The target was an HTH cro/C1-type domain-containing protein from Eubacteriales, possibly a single domain of it.

Target sequence: MTSKSLLVVSAEKVQIKMAEHCMNPYDLCSKAGISSPSYQRIIKTGNCKISTLGKIAKALDVPVTDIIQEAIAIADNGN

Starting nanobody, numbered sequentially along the chain: EVQLVESGGGVVQPGGSLRLSCVASRIDSSLELMAWYRQTPGNQRDWLATIIGSGTTRYADSVKGRFTVSRDNAKNTVYLQMNSLRPEDTALYYCRDLLGDYWGQGTLVTVSS

Predicted structure:
């Protein structure tokens, strides 16, 4: 199937993991190697490249699946 | 100026309870990502509990079932209810606003046996 899928970052799950690791947004950006504007956009919209999502997950020491929302656009047959 | 002030610490017997308060003086709603930590001498701060704007809470395994974090937005206050206290809970307790990166000065809890 050639339907595109959109991985959406859960701001809530990211922020909870940040607290667990005693990291503020600047700590996360530094460890993940991403800019502060990129972090802010990702938290506001949930949208990011797969490579950036991987960087965030690695910085938080979790699988990518722990910080994403359900991908609604490809979840069902029907529409 | 933003300040977080913890209170409610003290000396309590094992099995006892305490409620900590963290009052924020900042007028913007910086209570959107708040957490409690504790620290013993010579050790790093240990994360205990988080509460976020939606009301979702998370707890470290060591305190789950015994500690409860809550928030009163009208009072700009976050609480940590601590029940079934143990000697190993003796520590300096801090609240933190992670979005603003503010720490309180800490409130001491001593559980003597």
């Amino acid at each position: 199937m050639t339907s595109k899928s959109l991985l959406v970052v859960s701001a809530e799950k990211v922020q909870i993991k940040m607290a667990e690791h005693c990291m503020n947004p600047y700590d996360l950006c530094s460890k993940a190697g991403i800019s502060s504007p990129s972090y802010q956009r990702i938290i506001k919209t949930g949208n990011c490249k797969i490579s950036t999502l991987g960087k965030i997950a690695k910085a938080l020491d979790v699988p990518v699946t722990d910080i994403i929302q359900e991908a609604i656009a490809i979840a069902d047959n029907g529409n | 100026e933003v300040q977080l002030v913890e209170s409610g610490g003290g000396v309590v017997q094992p099995g006892g309870s305490l409620r900590l308060s963290c009052v924020a003086s900042r007028i913007d709603s910086s209570l959107e990502l708040m957490a409690w930590y504790r620290q013993t001498p010579g050790n790093q701060r240990d994360w205990l509990a988080t509460i976020i704007g939606s009301g979702t809470t998370r707890y470290a395994d060591s305190v789950k079932g015994r500690f409860t974090v809550s928030r009163d937005n009208a009072k700009n206050t976050v609480y940590l209810q601590m029940n079934s206290l143990r000697p190993e809970d003796t520590a300096l307790y801090y609240c933190r606003d992670l979005l603003g990166d503010y720490w309180g000065q800490g409130t001491l809890v001593t559980v003597s046996s």

All structures and effects on binding described here were computed, not measured.

## Round 1: S54Y

S54Y replaced the binder's Ser54, in CDR2, which hydrogen-bonded to the target's Glu12. Computed binding went down. The model could not place the variant reliably; a tyrosine ring may be too large for this spot.

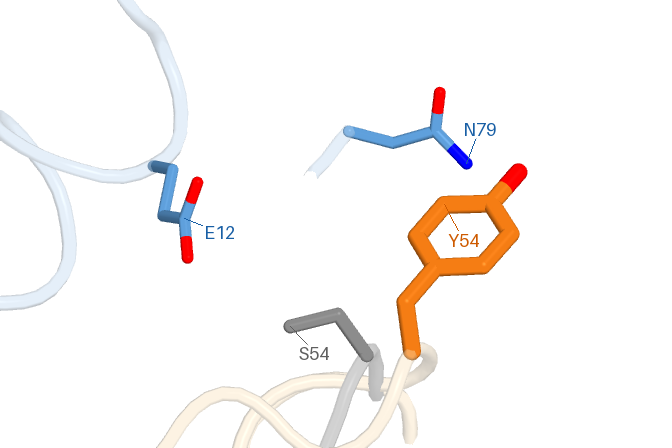
S54Y near the target's Glu12 and Asn79, with the old side chain gray, the new one orange and target residues blue. The close-ups each come from a single predicted structure, whose polar contacts are dashed; some don't hold up in repeat predictions, and the text doesn't count them.

## Round 2: I52F and S54G

Both mutations fell in CDR2, where Ile52 lay against the target's Glu12 and Ile16 and Ser54 bonded to Glu12. The variant was a far poorer predicted binder. Its placement was uncertain, but added bulk and a lost hydroxyl could each have contributed.

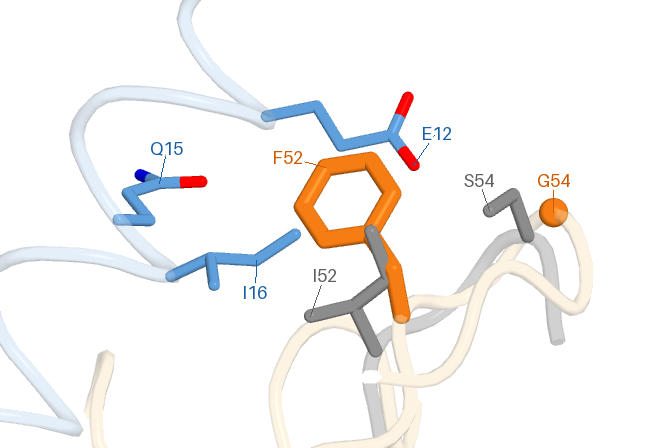
I52F and S54G with the target's Glu12, Gln15 and Ile16.

## Round 3: A35I and L99W

The binder's Ala35 (CDR1) grazed the target's Ala19, while Leu99 (CDR3) brushed Gln15 and Pro25. Enlarging both was expected to hurt. No dependable complex emerged, perhaps because one or both sites lacked room.

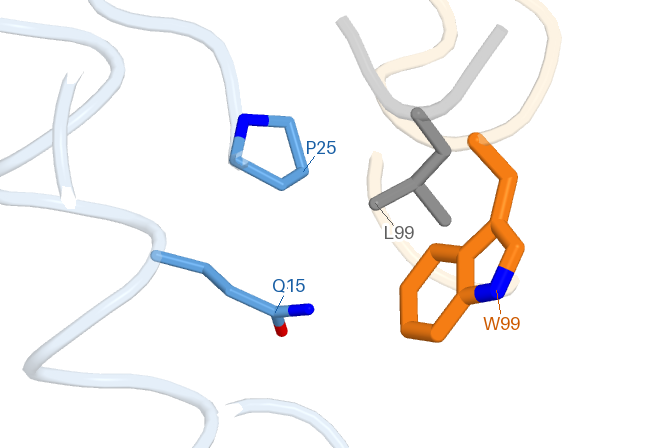
L99W beside the target's Gln15 and Pro25.

## Round 4: E32F and D101N

Glu32 in CDR1 had no lasting target contact, whereas Asp101 in CDR3 touched and hydrogen-bonded to the target's Asn24. The pair was computed to be unfavorable. Asparagine can also form hydrogen bonds, and with the binding mode unresolved, the cause was unclear.

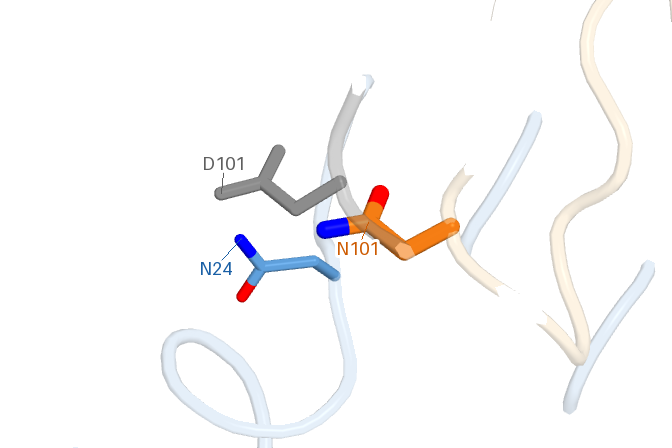
D101N next to the target's Asn24.

## Round 5: S54G

S54G alone removed the binder hydroxyl that bonded to the target's Glu12. By the model, this variant was less likely to bind. It had no well-defined position on the target; glycine may have both given up a polar contact and loosened the loop.

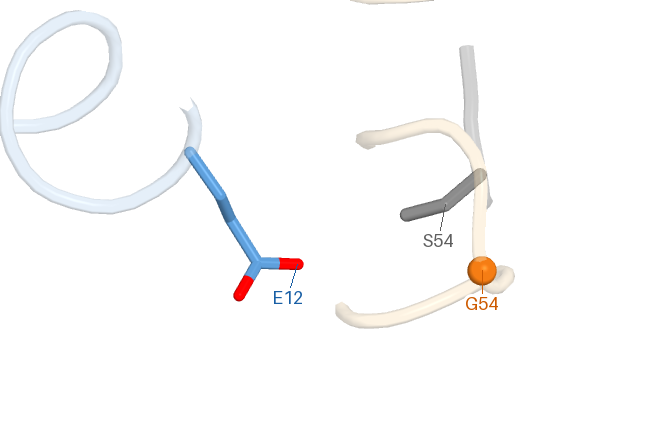
S54G and the target's Glu12.

## Round 6: L33F and R96Y

Leu33 in CDR1 rested on the target's Gln15, and Arg96 in CDR3 hydrogen-bonded to the backbone of its Cys22. With aromatics at both positions, computed binding fell. The complex was too uncertain to interpret, though crowding or loss of the arginine's reach was plausible.

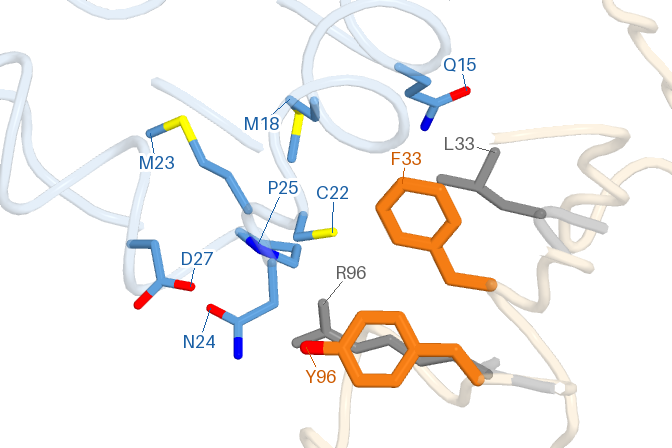
L33F and R96Y with target residues including Gln15, Cys22 and Asn24.

## Round 7: L98Y

The binder's Leu98, in CDR3, sat against the target's Met18 and Ala19. Tyrosine there made a poorer predicted binder. No reliable arrangement was found, and this nonpolar patch probably suited leucine better than a longer, rigid ring with a polar tip.

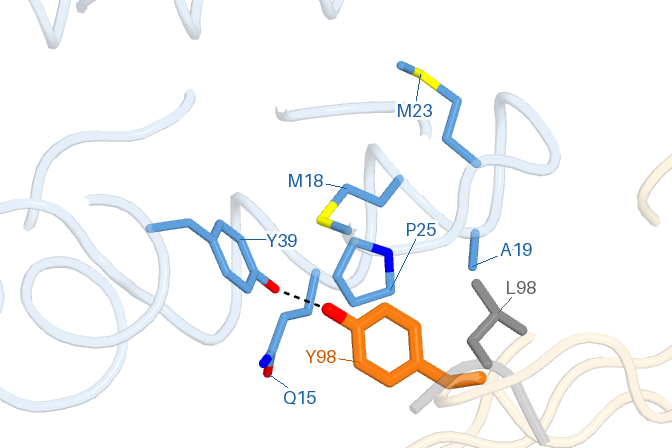
L98Y among target residues including Met18, Ala19 and Tyr39.

## Round 8: A35P and T50Y

The binder's Ala35 lightly touched the target's Ala19, and Thr50 in CDR2 pressed against it. These mutations were expected to hurt binding. The model settled on no clear complex; proline may have distorted the binder's strand, or tyrosine may have crowded the target's helix.

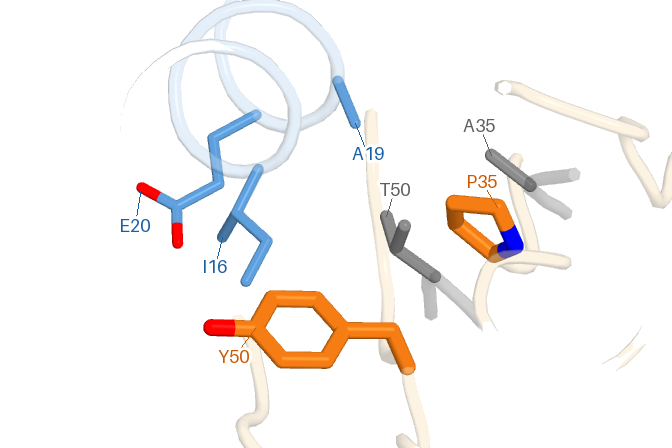
T50Y and A35P near the target's Ile16, Ala19 and Glu20.

## Round 9: A35L and R58G

A35L enlarged the residue grazing the target's Ala19, and R58G removed a CDR2 side chain lying on its Ile16. Computed binding dropped sharply. Without a trustworthy structure, crowding at the first site could not be separated from lost packing at the second.

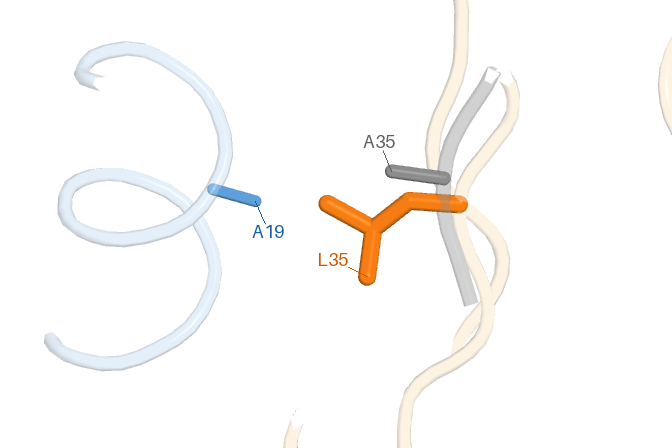
A35L facing the target's Ala19.

## Round 10: S54T and L99P

These mutations replaced the binder's Ser54, bonded to the target's Glu12, and Leu99, which skimmed Gln15 and Pro25. Predicted binding was about unchanged, and the starting design remained the running best.

The binder shifted, leaving Thr54 without a steady partner and Pro99 just reaching Gln15. Its Leu33 gained packing against the target's Glu12 and Ile16, while Arg58 left Ile16 and neared the like-charged Lys17. The Asp101 bond to the target's Asn24 and the Trp103 contact with its Cys22 disappeared. Gains and losses may have cancelled.

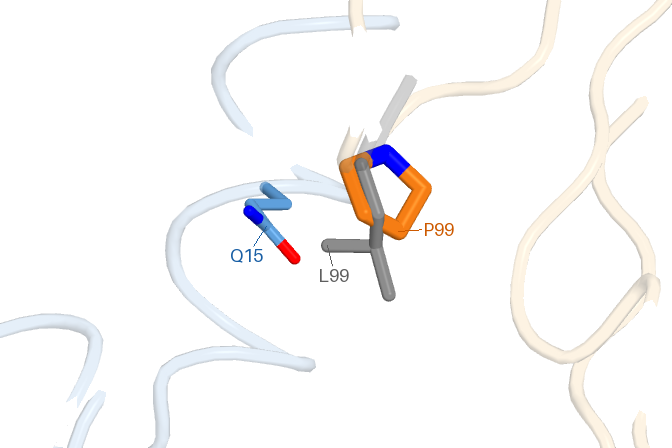
L99P near the target's Gln15, with the old binder laid onto the new pose.

## Round 11: I52V and D101S

Both mutations shortened binder side chains: Ile52, against the target's Glu12 and Ile16, and Asp101, touching and bonded to its Asn24. The pair was computed to be favorable and became the running best. Val52 and Ser101 kept those same contacts, so the contacts did not explain the gain, and neither mutation could be credited alone.

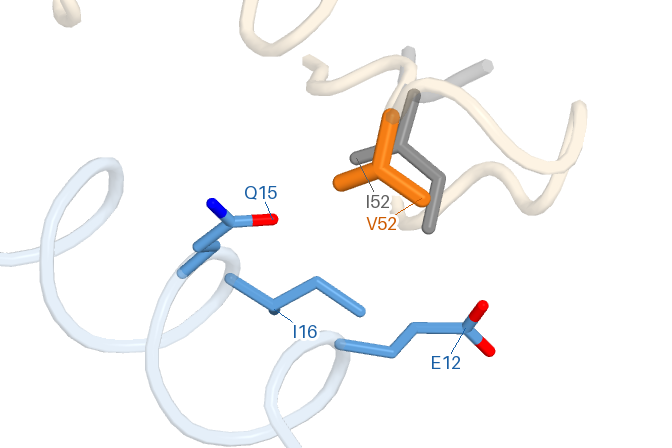
I52V with the target's Glu12, Gln15 and Ile16.

## Round 12: L33V and L99H

In the new running best, Leu33 leaned on the target's Gln15, and Leu99 only brushed Gln15 and Pro25. Computed binding went up, and both mutations were carried forward.

The binder's His99 now lay against Pro25, Val33 lightly touched Gln15 and Ala19, and Leu98 gained packing with Gln15 and Met18. Its Thr50 eased off Ala19, and Ser101 lost the hydrogen bond to the target's Asn24. Closer seating of CDR3 may have outweighed these losses.

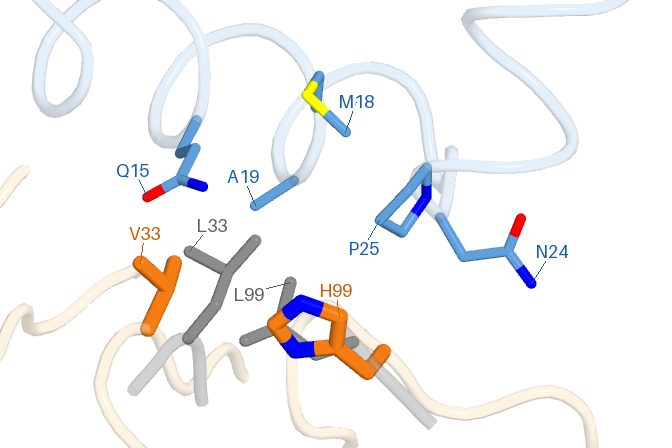
L99H and L33V with target residues including Gln15, Met18 and Pro25.

## Round 13: V33F and H99I

The binder's Val33 grazed the target's Gln15 and Ala19, and His99 rested on its Pro25. Replacing them left the design much less likely to bind, by the model. Its position was unresolved; phenylalanine may have been too bulky, or isoleucine a poor substitute for the histidine ring.

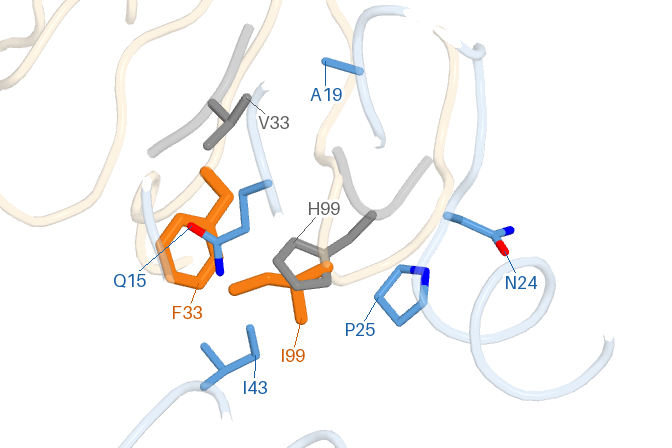
V33F and H99I near target residues including Gln15, Ala19 and Pro25.

## Round 14: T50Y and H99F

Thr50 of the binder now made only light contact with the target's Ala19, while His99 met Pro25. The double mutation was computed to be strongly unfavorable. No credible complex formed. Tyrosine may have overfilled position 50, as suspected in round 8, or histidine's polarity may have mattered.

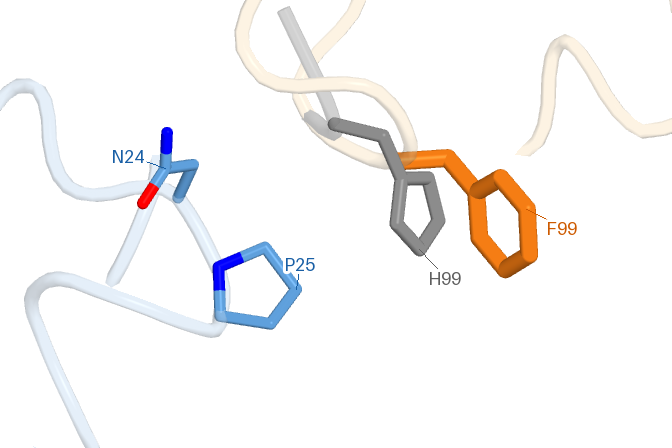
H99F by the target's Asn24 and Pro25, with the variant laid onto the earlier design's pose.

## Round 15: T56F and R96L

Thr56 in CDR2 hydrogen-bonded to the target's Glu12, and Arg96 lightly touched its Cys22 and Asn24. The mutations were expected to hurt considerably.

Phe56 found no stable contact, and His99 came off the target's Pro25. These losses perhaps outweighed the gains: the binder's Leu96 met Asn24, Tyr37 met Ala19, Arg58 formed a salt bridge with Glu20, and Leu98 made a backbone hydrogen bond to the target's Tyr39.

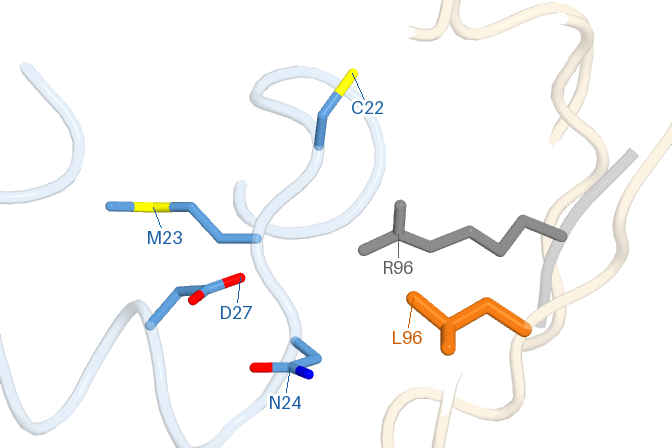
R96L near the target's Cys22, Met23, Asn24 and Asp27.

## Round 16: R58W and L98W

The binder's Arg58 lay along the target's Ile16, and Leu98 nestled against its Gln15, Met18 and Ala19. Two tryptophans gave a much poorer predicted binder. The model could not position it with confidence, possibly because the large rings disrupted close packing.

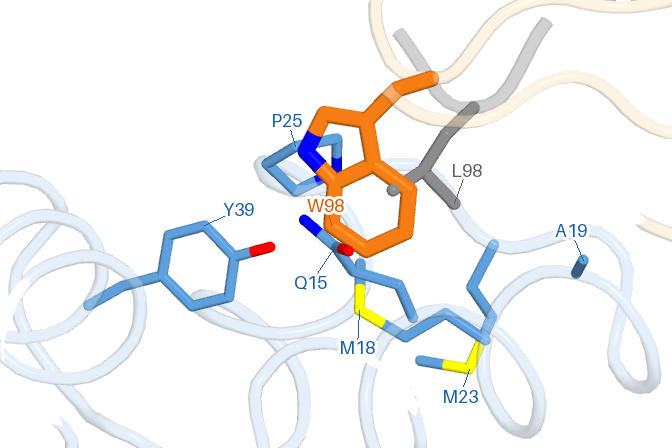
L98W among target residues including Gln15, Met18 and Ala19.

## Round 17: A35S

A35S added a hydroxyl to the binder residue that skimmed the target's Ala19. It was expected to help, and the variant became the running best.

Ser35 still only grazed Ala19. Elsewhere, the binder's Arg58 gained a salt bridge with the target's Glu20, though it also approached the positive Lys17. Serine may have subtly adjusted the fit while staying small, but its own contacts did not explain the improvement.

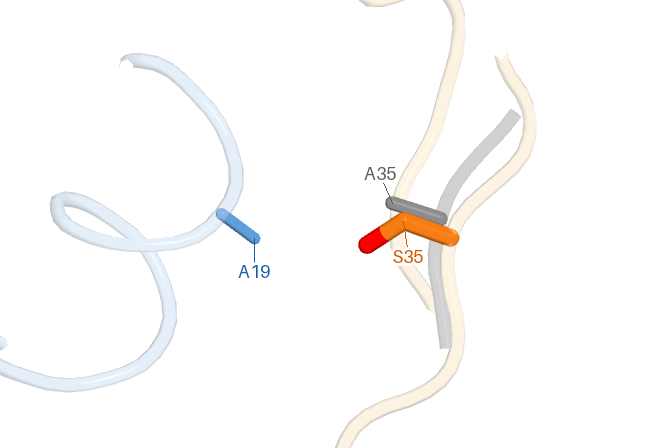
A35S beside the target's Ala19.

## Round 18: R96V and H99S

In CDR3, Arg96 brushed the target's Cys22 and His99 sat on its Pro25. Shortening both sent computed binding down steeply.

Val96 had no persistent contact, and Ser99 hardly reached Pro25. The binder's Leu98 gained contact with the target's Asn24, but Gly100 lost its backbone hydrogen bond to that residue. The smaller side chains probably left CDR3 less well supported.

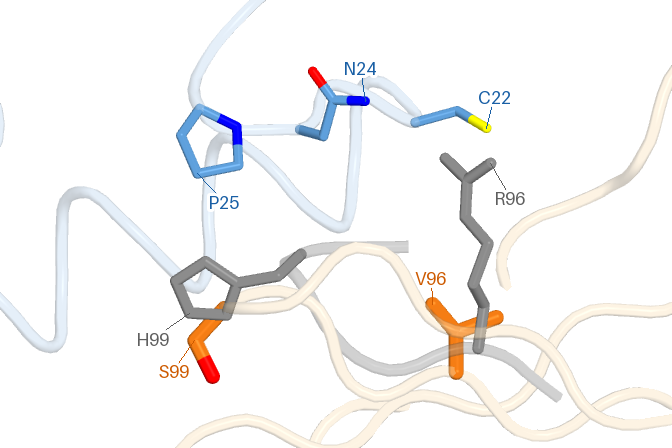
H99S and R96V with the target's Cys22, Asn24 and Pro25.

## The overall best

The best design came from round 17 and carried L33V, A35S, I52V, L99H and D101S. It was a far better predicted binder than the start, with moderate confidence in the modelled interface.

Final sequence: EVQLVESGGGVVQPGGSLRLSCVASRIDSSLEVMSWYRQTPGNQRDWLATIVGSGTTRYADSVKGRFTVSRDNAKNTVYLQMNSLRPEDTALYYCRDLHGSYWGQGTLVTVSS

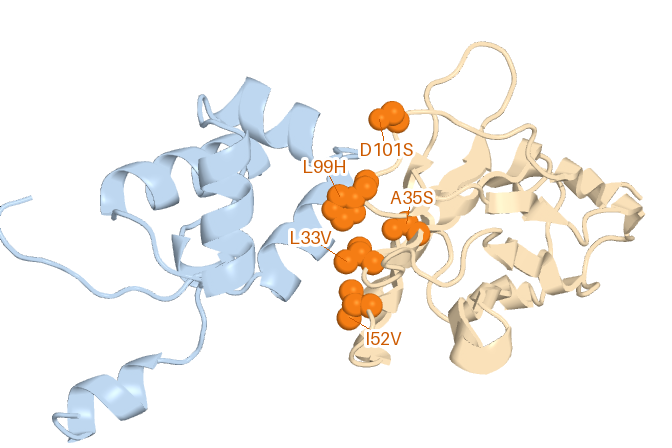
The final complex, with the target pale blue, the binder pale orange and side chains that differ from the start as orange spheres.

## What the predictions favor

The predictions favored close packing along the target's helix from Glu12 to Glu20 and on the stretch from Cys22 to Pro25. On the binder, this meant compact aliphatic side chains: Val33 against Gln15, Val52 against Glu12 and Ile16, and Leu98 against Gln15, Met18 and Ala19. His99 suited Pro25, and small serines suited positions 35 and 101.

Polar contacts came from the binder's Ser54 and Thr56 hydroxyls to Glu12, its Gly100 backbone to Asn24, and Arg58, which covered Ile16 and paired with Glu20. The framework aromatics, never mutated, also contributed: Tyr37 bonded to the target's Ala19 backbone, Trp47 covered Ala19 and Glu20, and Tyr37 and Trp103 met Cys22.

The predictions argued against added bulk, since every variant introducing phenylalanine, tyrosine or tryptophan fared worse. They also disfavored glycine at binder position 54, larger nonpolar residues at 35, and replacing Arg58 or Arg96. Only S54Y, S54G, L98Y and A35S were tested alone, so the other preferences remained tentative.